How can a helical binder cover a surface where exposed valines and tyrosines alternate with charged and hydrogen-bonding groups? Burying the greasy parts also takes water away from their polar neighbours. This is the problem posed by the strands, loops and adjoining helices of the target, an MSMEG_0570 family protein from Actinomycetes.

Target sequence: MPEMTFVVRWPDGATQNCYSPSLVMHDHLRAGDDYSVADFCQRCTTALREAAERVRAKYGFACTSAAATIDEITGTAQRFESDARVHIVDMYPPLPATPNSQAAS

Starting minibinder, 83 residues: SREEQERRYREIMHRFMPEFRRRMREYLRREGSLDERAFKRIADELLEEMRPEFERAGIDPEEARRFLHRHAPAILFNFLANQ

Predicted starting complex, target first:
């Protein structure tokens, strides 16, 4: 199952690399966009819970790294006001071509 | 500028991760196994090789090291599960 990283800039200018065990973060965040701290946390929590469910469905166990990423993000977010801005610096790998577009044979 | 620095950061990360995965695959092929200690050693070696690139982009390579070390069990598991 492909994994991804995303890099964010917190309101104080600090960057943070974040890990997701699934590409599902692309359904919730866009590189280059800004989000309030509160909205960012909600999007990440929703996305990472979905990512953890994909791990459970495929491998049969709870993904501790998705939970760790939620804890890192929510822990860091506590330092800022809920309406402060978080910028999405990068999401890697970028959104892939869908398998259906490449499966014509 | 900030836009240029962010572009350089993206370029570095896009080169770093595929090369890191390539080295892990080569290590696994050569050694027959890949554990967390080897994972971290490979990561540290590549970060040291790319240190000048990180510094030119204004990125602290130590932050990337902490990230890779912190998530090593998950990244390694995902890598091995997708062989």
């Amino acid at each position: 199952m492909p994994e991804m990283t995303f890099v964010v800039r917190w309101p104080d200018g600090a960057t943070q690399n974040c890990y997701s065990p699934s590409l599902v973060m692309h359904d919730h965040l866009r590189a280059g966009d800004d989000y309030s701290v509160a909205d960012f946390c909600q999007r990440c929590t929703t996305a990472l819970r979905e990512a953890a469910e994909r791990v459970r469905a495929k491998y049969g166990f709870a993904c501790t790294s998705a939970a760790a990423t939620i804890d890192e993000i929510t822990g860091t977010a506590q330092r800022f006001e809920s309406d402060a801005r978080v910028h999405i610096v990068d999401m890697y790998p970028p959104l892939p071509a869908t398998p259906n577009s490449q499966a014509a044979s | 500028s900030r836009e240029e620095q962010e572009r350089r950061y993206r370029e570095i990360m896009h080169r770093f991760m595929p090369e890191f995965r390539r080295r892990m695959r080569e290590y696994l092929r050569r050694e027959g196994s890949l554990d967390e200690r080897a994972f971290k050693r490979i990561a540290d070696e590549l970060l040291e090789e790319m240190r000048p690139e990180f510094e030119r982009a204004g990125i602290d390579p130590e932050e990337a090291r902490r990230f890779l070390h912190r998530h090593a069990p998950a990244i390694l598991f995902n890598f091995l599960a997708n062989q």

The binder meets the target with helices 1 and 3. Each variant is made from the best design so far, the incumbent, and compared with it. All structures, and the effect of every change, are inferred from computer predictions rather than measured.

## Position 71

What does H71L do to a binder histidine that rests against target Tyr19 and hydrogen-bonds to target Ser65?

Predicted binding is reduced, and the starting design remains the incumbent. The variant cannot be placed reliably on the target. Leucine offers hydrocarbon for the tyrosine but nothing for the polar groups of the nearby target helix, so this position probably needs a side chain that can hydrogen-bond.

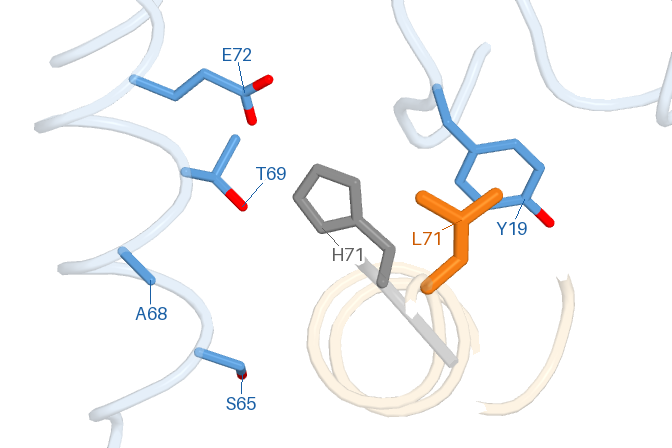
H71L, with the old side chain in gray, the new one in orange, and target residues including Tyr19, Ser65 and Glu72 in blue. The close-ups each come from a single predicted structure, whose polar contacts are dashed; only those that persist from model to model count as bonds in the text.

## Position 74

Binder Ala74 also touches target Tyr19. How does the larger side chain of A74I fare?

It scores below the incumbent, with no dependable binding geometry. Alanine lets a helix approach an aromatic ring closely, and branched isoleucine may need more room than this spot allows.

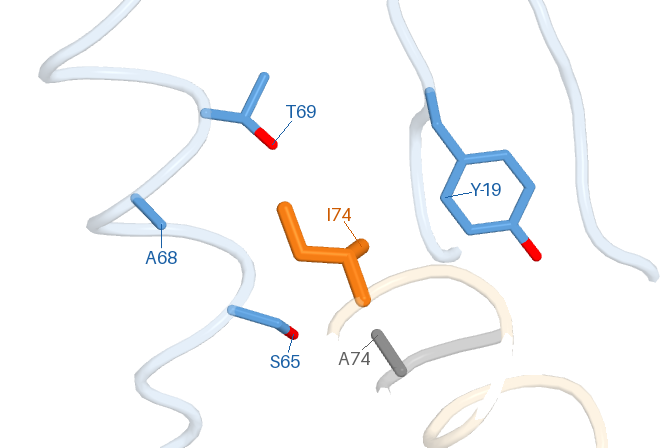
A74I beside target Tyr19, Ser65, Ala68 and Thr69.

## Position 6

On helix 1, binder Glu6 forms a salt bridge with target Arg9 and lies against target Val89. What follows from E6I?

Predicted affinity is lower, and the binder's placement is uncertain. Isoleucine could suit the valine, but it cannot pair with the arginine, and the missing negative charge is the likely cost.

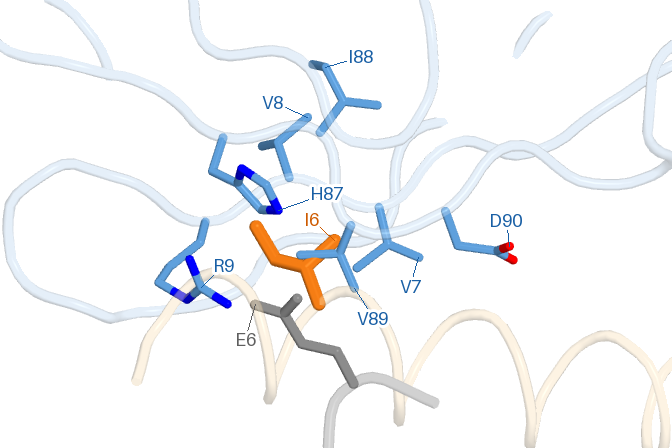
E6I, overlaid on the earlier design's pose, near target Arg9, His87 and Val89.

## Position 78

What happens with N78G, given that binder Asn78 hydrogen-bonds to the backbone of target Met1 and touches target Glu3?

The change is disfavored by the calculation, and no clear arrangement of the complex emerges. Glycine has no amide side chain to hold the target's amino terminus, and it also tends to loosen helices. Either effect could contribute.

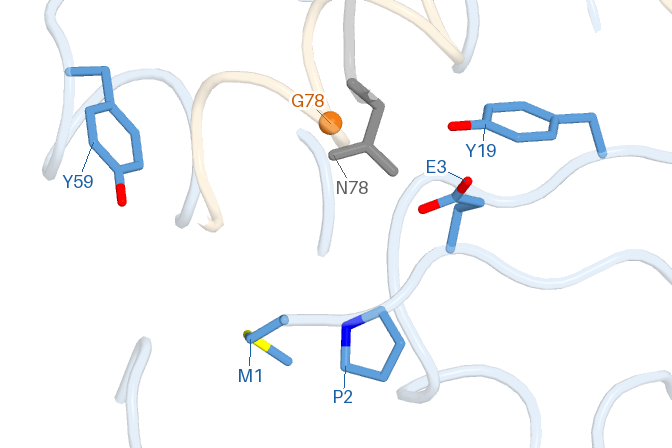
N78G near target Met1, Pro2 and Glu3.

## Positions 9, 74 and 77

Binder Tyr9, Ala74 and Phe77 lie against target Val7, Tyr19 and Tyr59, respectively. How does Y9F/A74L/F77S compare?

This variant is predicted to destabilize the complex, and its contacts cannot be read with confidence. It removes a hydroxyl, adds bulk beside target Tyr19 and gives up an aromatic ring all at once, so the loss cannot be assigned to one change.

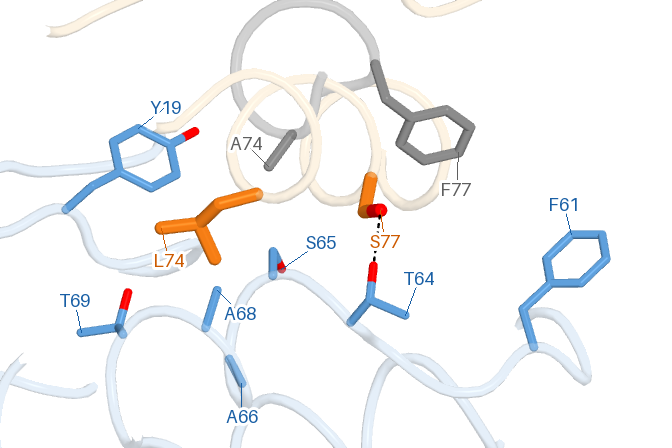
A74L and F77S with target residues including Tyr19, Phe61 and Ser65.

## Positions 9, 14 and 63

Binder Tyr9 touches target Val7, binder His14 hydrogen-bonds to target Asp90 and leans on Tyr92, and binder Glu63 hydrogen-bonds to the backbone of target Asn17. What is the effect of Y9K/H14Y/E63T?

The variant scores below the starting design and has no well-defined position on the target. Lysine puts a charge beside a valine, tyrosine is bulkier than histidine, and threonine has less reach than glutamate. Any of these might disturb the fit along the target's strands.

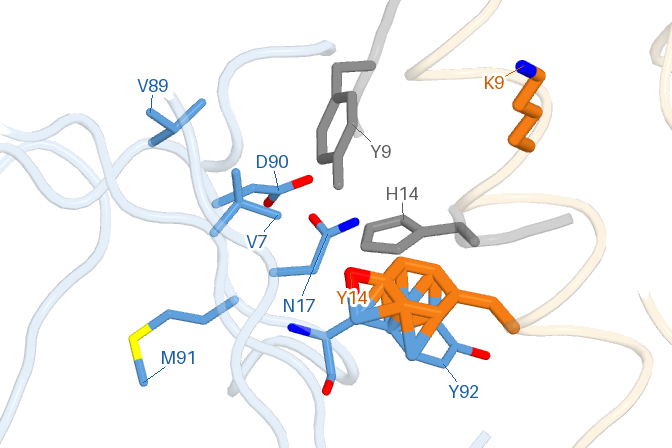
H14Y and Y9K near target Val7, Asn17, Asp90 and Tyr92.

## Position 13

Binder Met13, on helix 1, makes no consistent contact with the target. What does M13R do?

Predicted binding is greatly improved, and this variant becomes the incumbent. Arg13 forms a salt bridge with target Asp90, hydrogen-bonds to target Thr5 and Asn17, and lies across target Val7. Arginine seems well matched to this mixed patch, since its hydrocarbon stem can cover a valine while its broad charged tip serves several polar partners. The gain comes even though binder His71 loses its hydrogen bond to target Ser65.

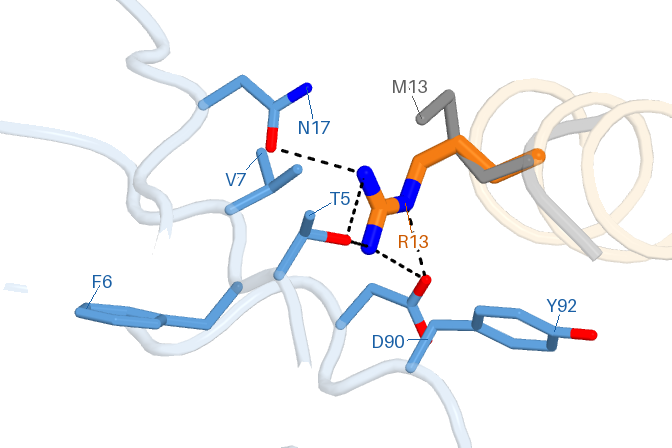
M13R among target Thr5, Val7, Asn17 and Asp90.

## Position 77

With Arg13 carried forward, binder Phe77 sits against target Tyr59 and Phe61. How does F77V fare?

Predicted affinity is lower. Val77 still touches target Phe61 but no longer reaches Tyr59, which suggests that spanning both rings takes a large side chain as well as a hydrophobic one.

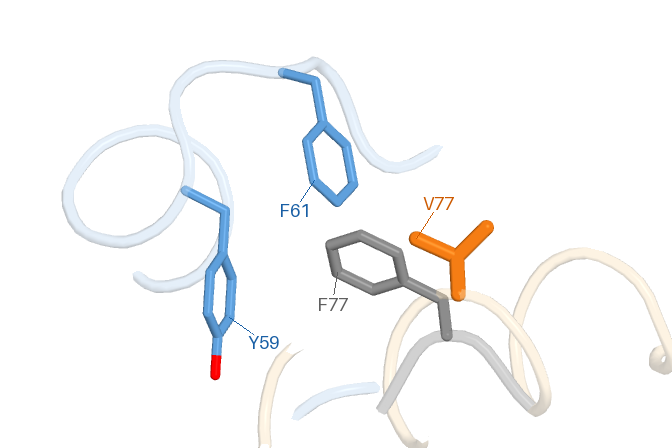
F77V beside target Tyr59 and Phe61.

## Leucine at position 6

In the incumbent, binder Glu6 still pairs with target Arg9 and touches Val89. What comes of E6L?

It scores far below the incumbent, and no trustworthy complex is obtained. Leucine, like isoleucine, takes away the acid facing target Arg9. Together the two variants suggest that hydrocarbon cannot stand in for that salt bridge.

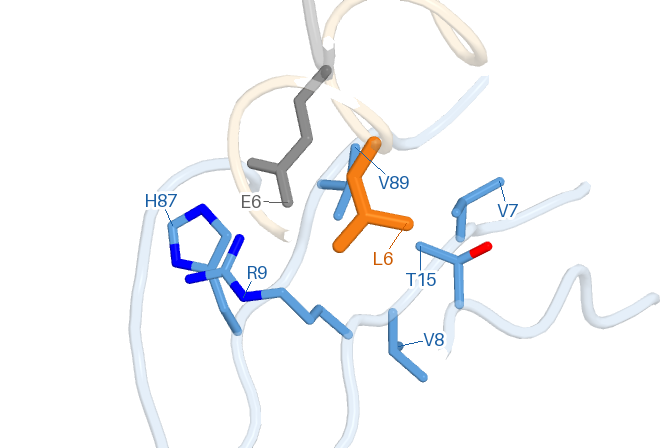
E6L, superimposed on the earlier design's pose, with target Arg9, His87 and Val89.

## Isoleucine at position 13

Binder Arg13 engages target Thr5, Val7, Asn17 and Asp90. How does the complex respond to R13I?

Predicted binding is reduced. Ile13 settles against target Val7 and Tyr92 but makes no polar contacts. Elsewhere, binder Glu6 and His71 gain hydrogen bonds to target His87 and Ser65, respectively, and binder Arg70 comes to rest on target Glu72. These additions apparently do not repay the loss of the arginine's network.

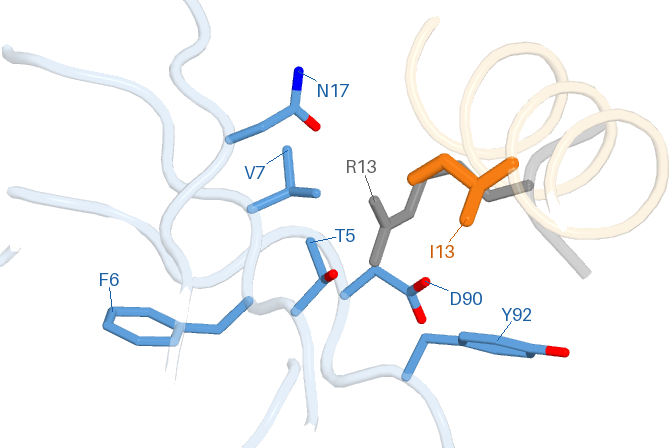
R13I with target Thr5, Val7, Asp90 and Tyr92.

## Positions 18, 78 and 81

Binder Pro18 touches target Tyr92, binder Asn78 holds the backbone of target Met1 beside Glu3, and binder Ala81 meets target Tyr59. What does P18R/N78E/A81V do?

It is strongly disfavored by the calculation, which leaves the binding mode unresolved. Glutamate at position 78 lacks asparagine's hydrogen-bond donor and might repel target Glu3. The other two changes could matter as well, and this variant does not separate them.

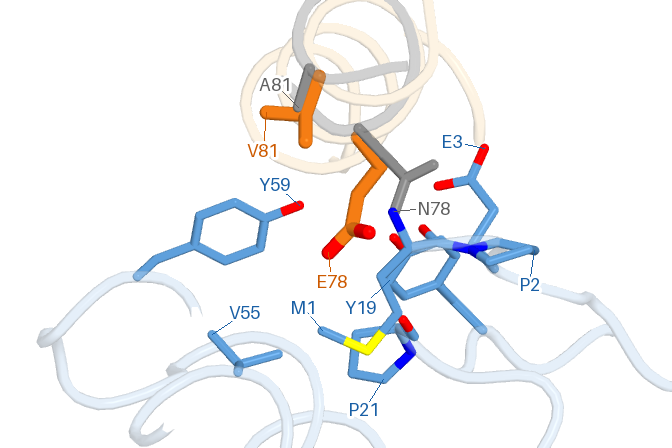
N78E and A81V, overlaid on the earlier design's pose, near target Met1, Glu3 and Tyr59.

## Lysine at position 13

R13K keeps a positive charge where binder Arg13 pairs with target Asp90 and hydrogen-bonds to Thr5 and Asn17. How does it compare?

Predicted affinity is much lower, and the binder finds no convincing position. Charge alone therefore seems insufficient. Lysine's compact amino group probably cannot span the partners that arginine's flat guanidinium reaches together.

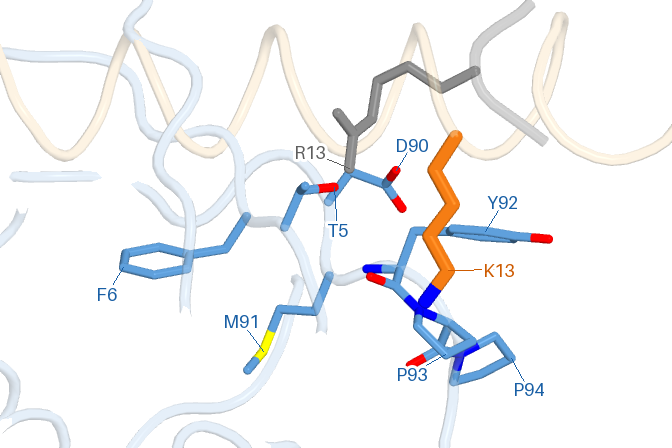
R13K, placed in the earlier design's pose, near target Thr5, Asp90 and Tyr92.

## Threonine at position 13

What if R13T puts a small hydroxyl-bearing residue in place of the arginine that links target Thr5, Asn17 and Asp90?

The change is predicted to destabilize the complex severely, so Arg13 stays. Thr13 touches only target Tyr92 and is presumably too short to join the polar network. The contacts do not fully explain why isoleucine costs less than both threonine and lysine, although it does keep hold of target Val7.

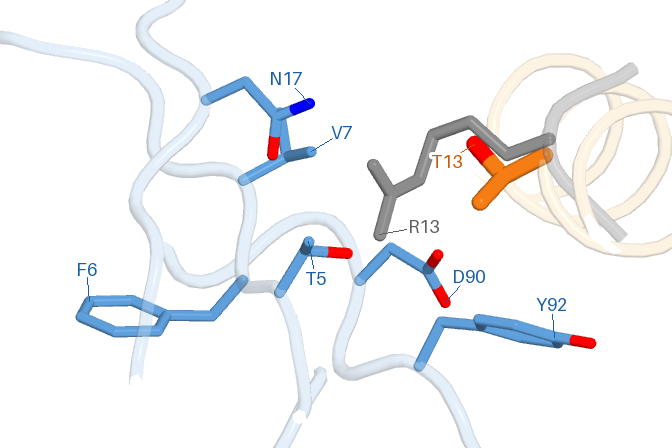
R13T with target Thr5, Asn17, Asp90 and Tyr92.

## Position 64

Binder Ala64, on helix 3, has no lasting contact with the target. What is the effect of A64Y?

The variant scores above the incumbent and replaces it, so Tyr64 is carried forward with Arg13. The tyrosine lies against target Asn17, a strand residue that binder Arg13 also engages. Its ring probably bridges a gap that alanine leaves open.

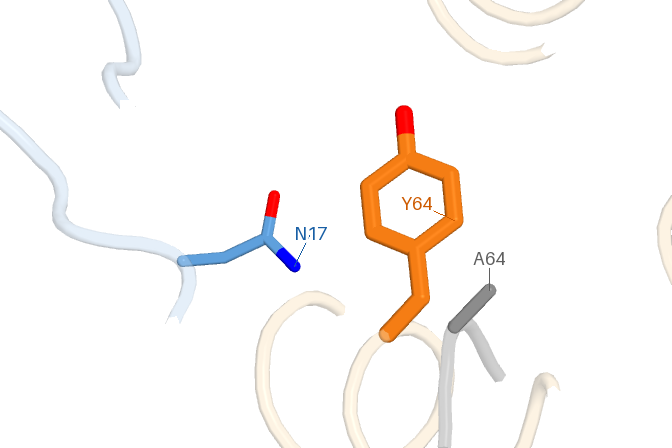
A64Y beside target Asn17.

## Aspartate at position 6

Binder Glu6 rests on target Arg9 and Val89 and forms a salt bridge with the arginine. What happens when E6D shortens it by one carbon?

Predicted binding is essentially unchanged, and the incumbent keeps Glu6. Asp6 retains the salt bridge and the Val89 contact, and adds a hydrogen bond to target His87 with no evident benefit. Set beside isoleucine and leucine, this suggests that charge matters more here than exact length.

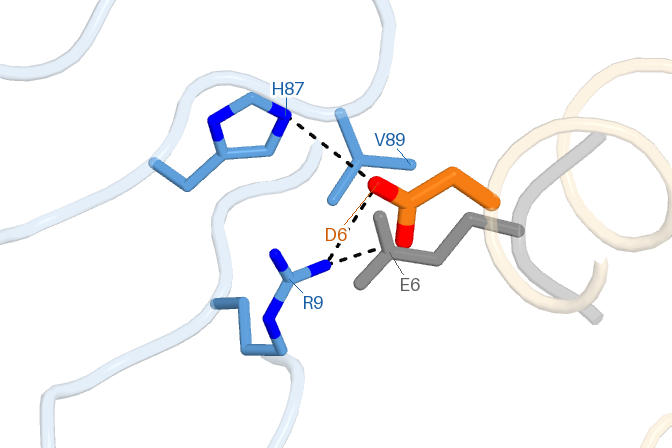
E6D with target Arg9, His87 and Val89.

## Positions 6, 71 and 75

Binder Glu6 pairs with target Arg9, binder His71 and Ile75 both lie against target Tyr19, and the histidine now hydrogen-bonds to target Glu72. How does E6D/H71R/I75M fare?

Predicted affinity is higher, and all three changes are kept. Asp6 preserves its salt bridge, while Arg71 and Met75 both touch target Tyr19. Arg71 also forms a salt bridge with target Glu72 and hydrogen-bonds to target Thr69 and the backbone of Ser65. Binder Arg10 no longer rests against target Val89.

Because E6D alone makes little difference, the gain probably comes from helix 3. The polar contacts of Arg71 are a plausible source, but its share cannot be separated from that of Met75.

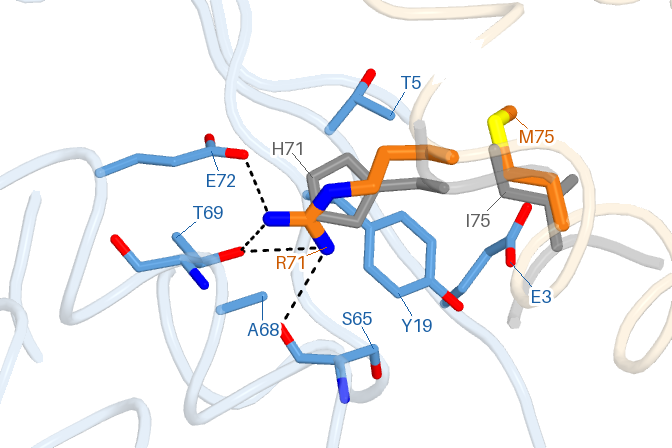
H71R and I75M near target Tyr19, Ser65, Thr69 and Glu72.

## The best design

The top-ranked design carries E6D/M13R/A64Y/H71R/I75M. It scores far above the start, and its interface is predicted with confidence.

Its sequence: SREEQDRRYREIRHRFMPEFRRRMREYLRREGSLDERAFKRIADELLEEMRPEFERAGIDPEEYRRFLHRRAPAMLFNFLANQ

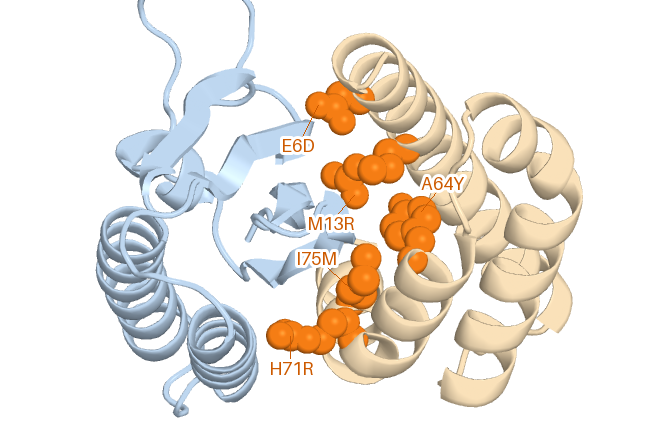
The whole final complex, with the target in pale blue, the binder in pale orange, and side chains that differ from the start as orange spheres.

## What this target wants

Along helix 1, the predictions favor charged side chains matched to partners on the target's strands. The clearest preference is for arginine at binder position 13, linking target Thr5, Asn17 and Asp90 while covering Val7. At binder position 6, either glutamate or aspartate serves to meet target Arg9.

Along helix 3, they favor tyrosine at binder position 64 against target Asn17, phenylalanine at 77 across target Tyr59 and Phe61, and asparagine at 78 for the backbone of target Met1. Target Tyr19 is surrounded by binder Phe67, a small Ala74, and Arg71 and Met75, the last two supported only in combination. Position 71 appears to need a polar tip for the neighbouring target helix.

The predictions argue against hydrophobic replacements at binder positions 6 and 71, extra bulk at 74, smaller side chains at 77 and 78, and every alternative tried for Arg13, even the similarly charged lysine.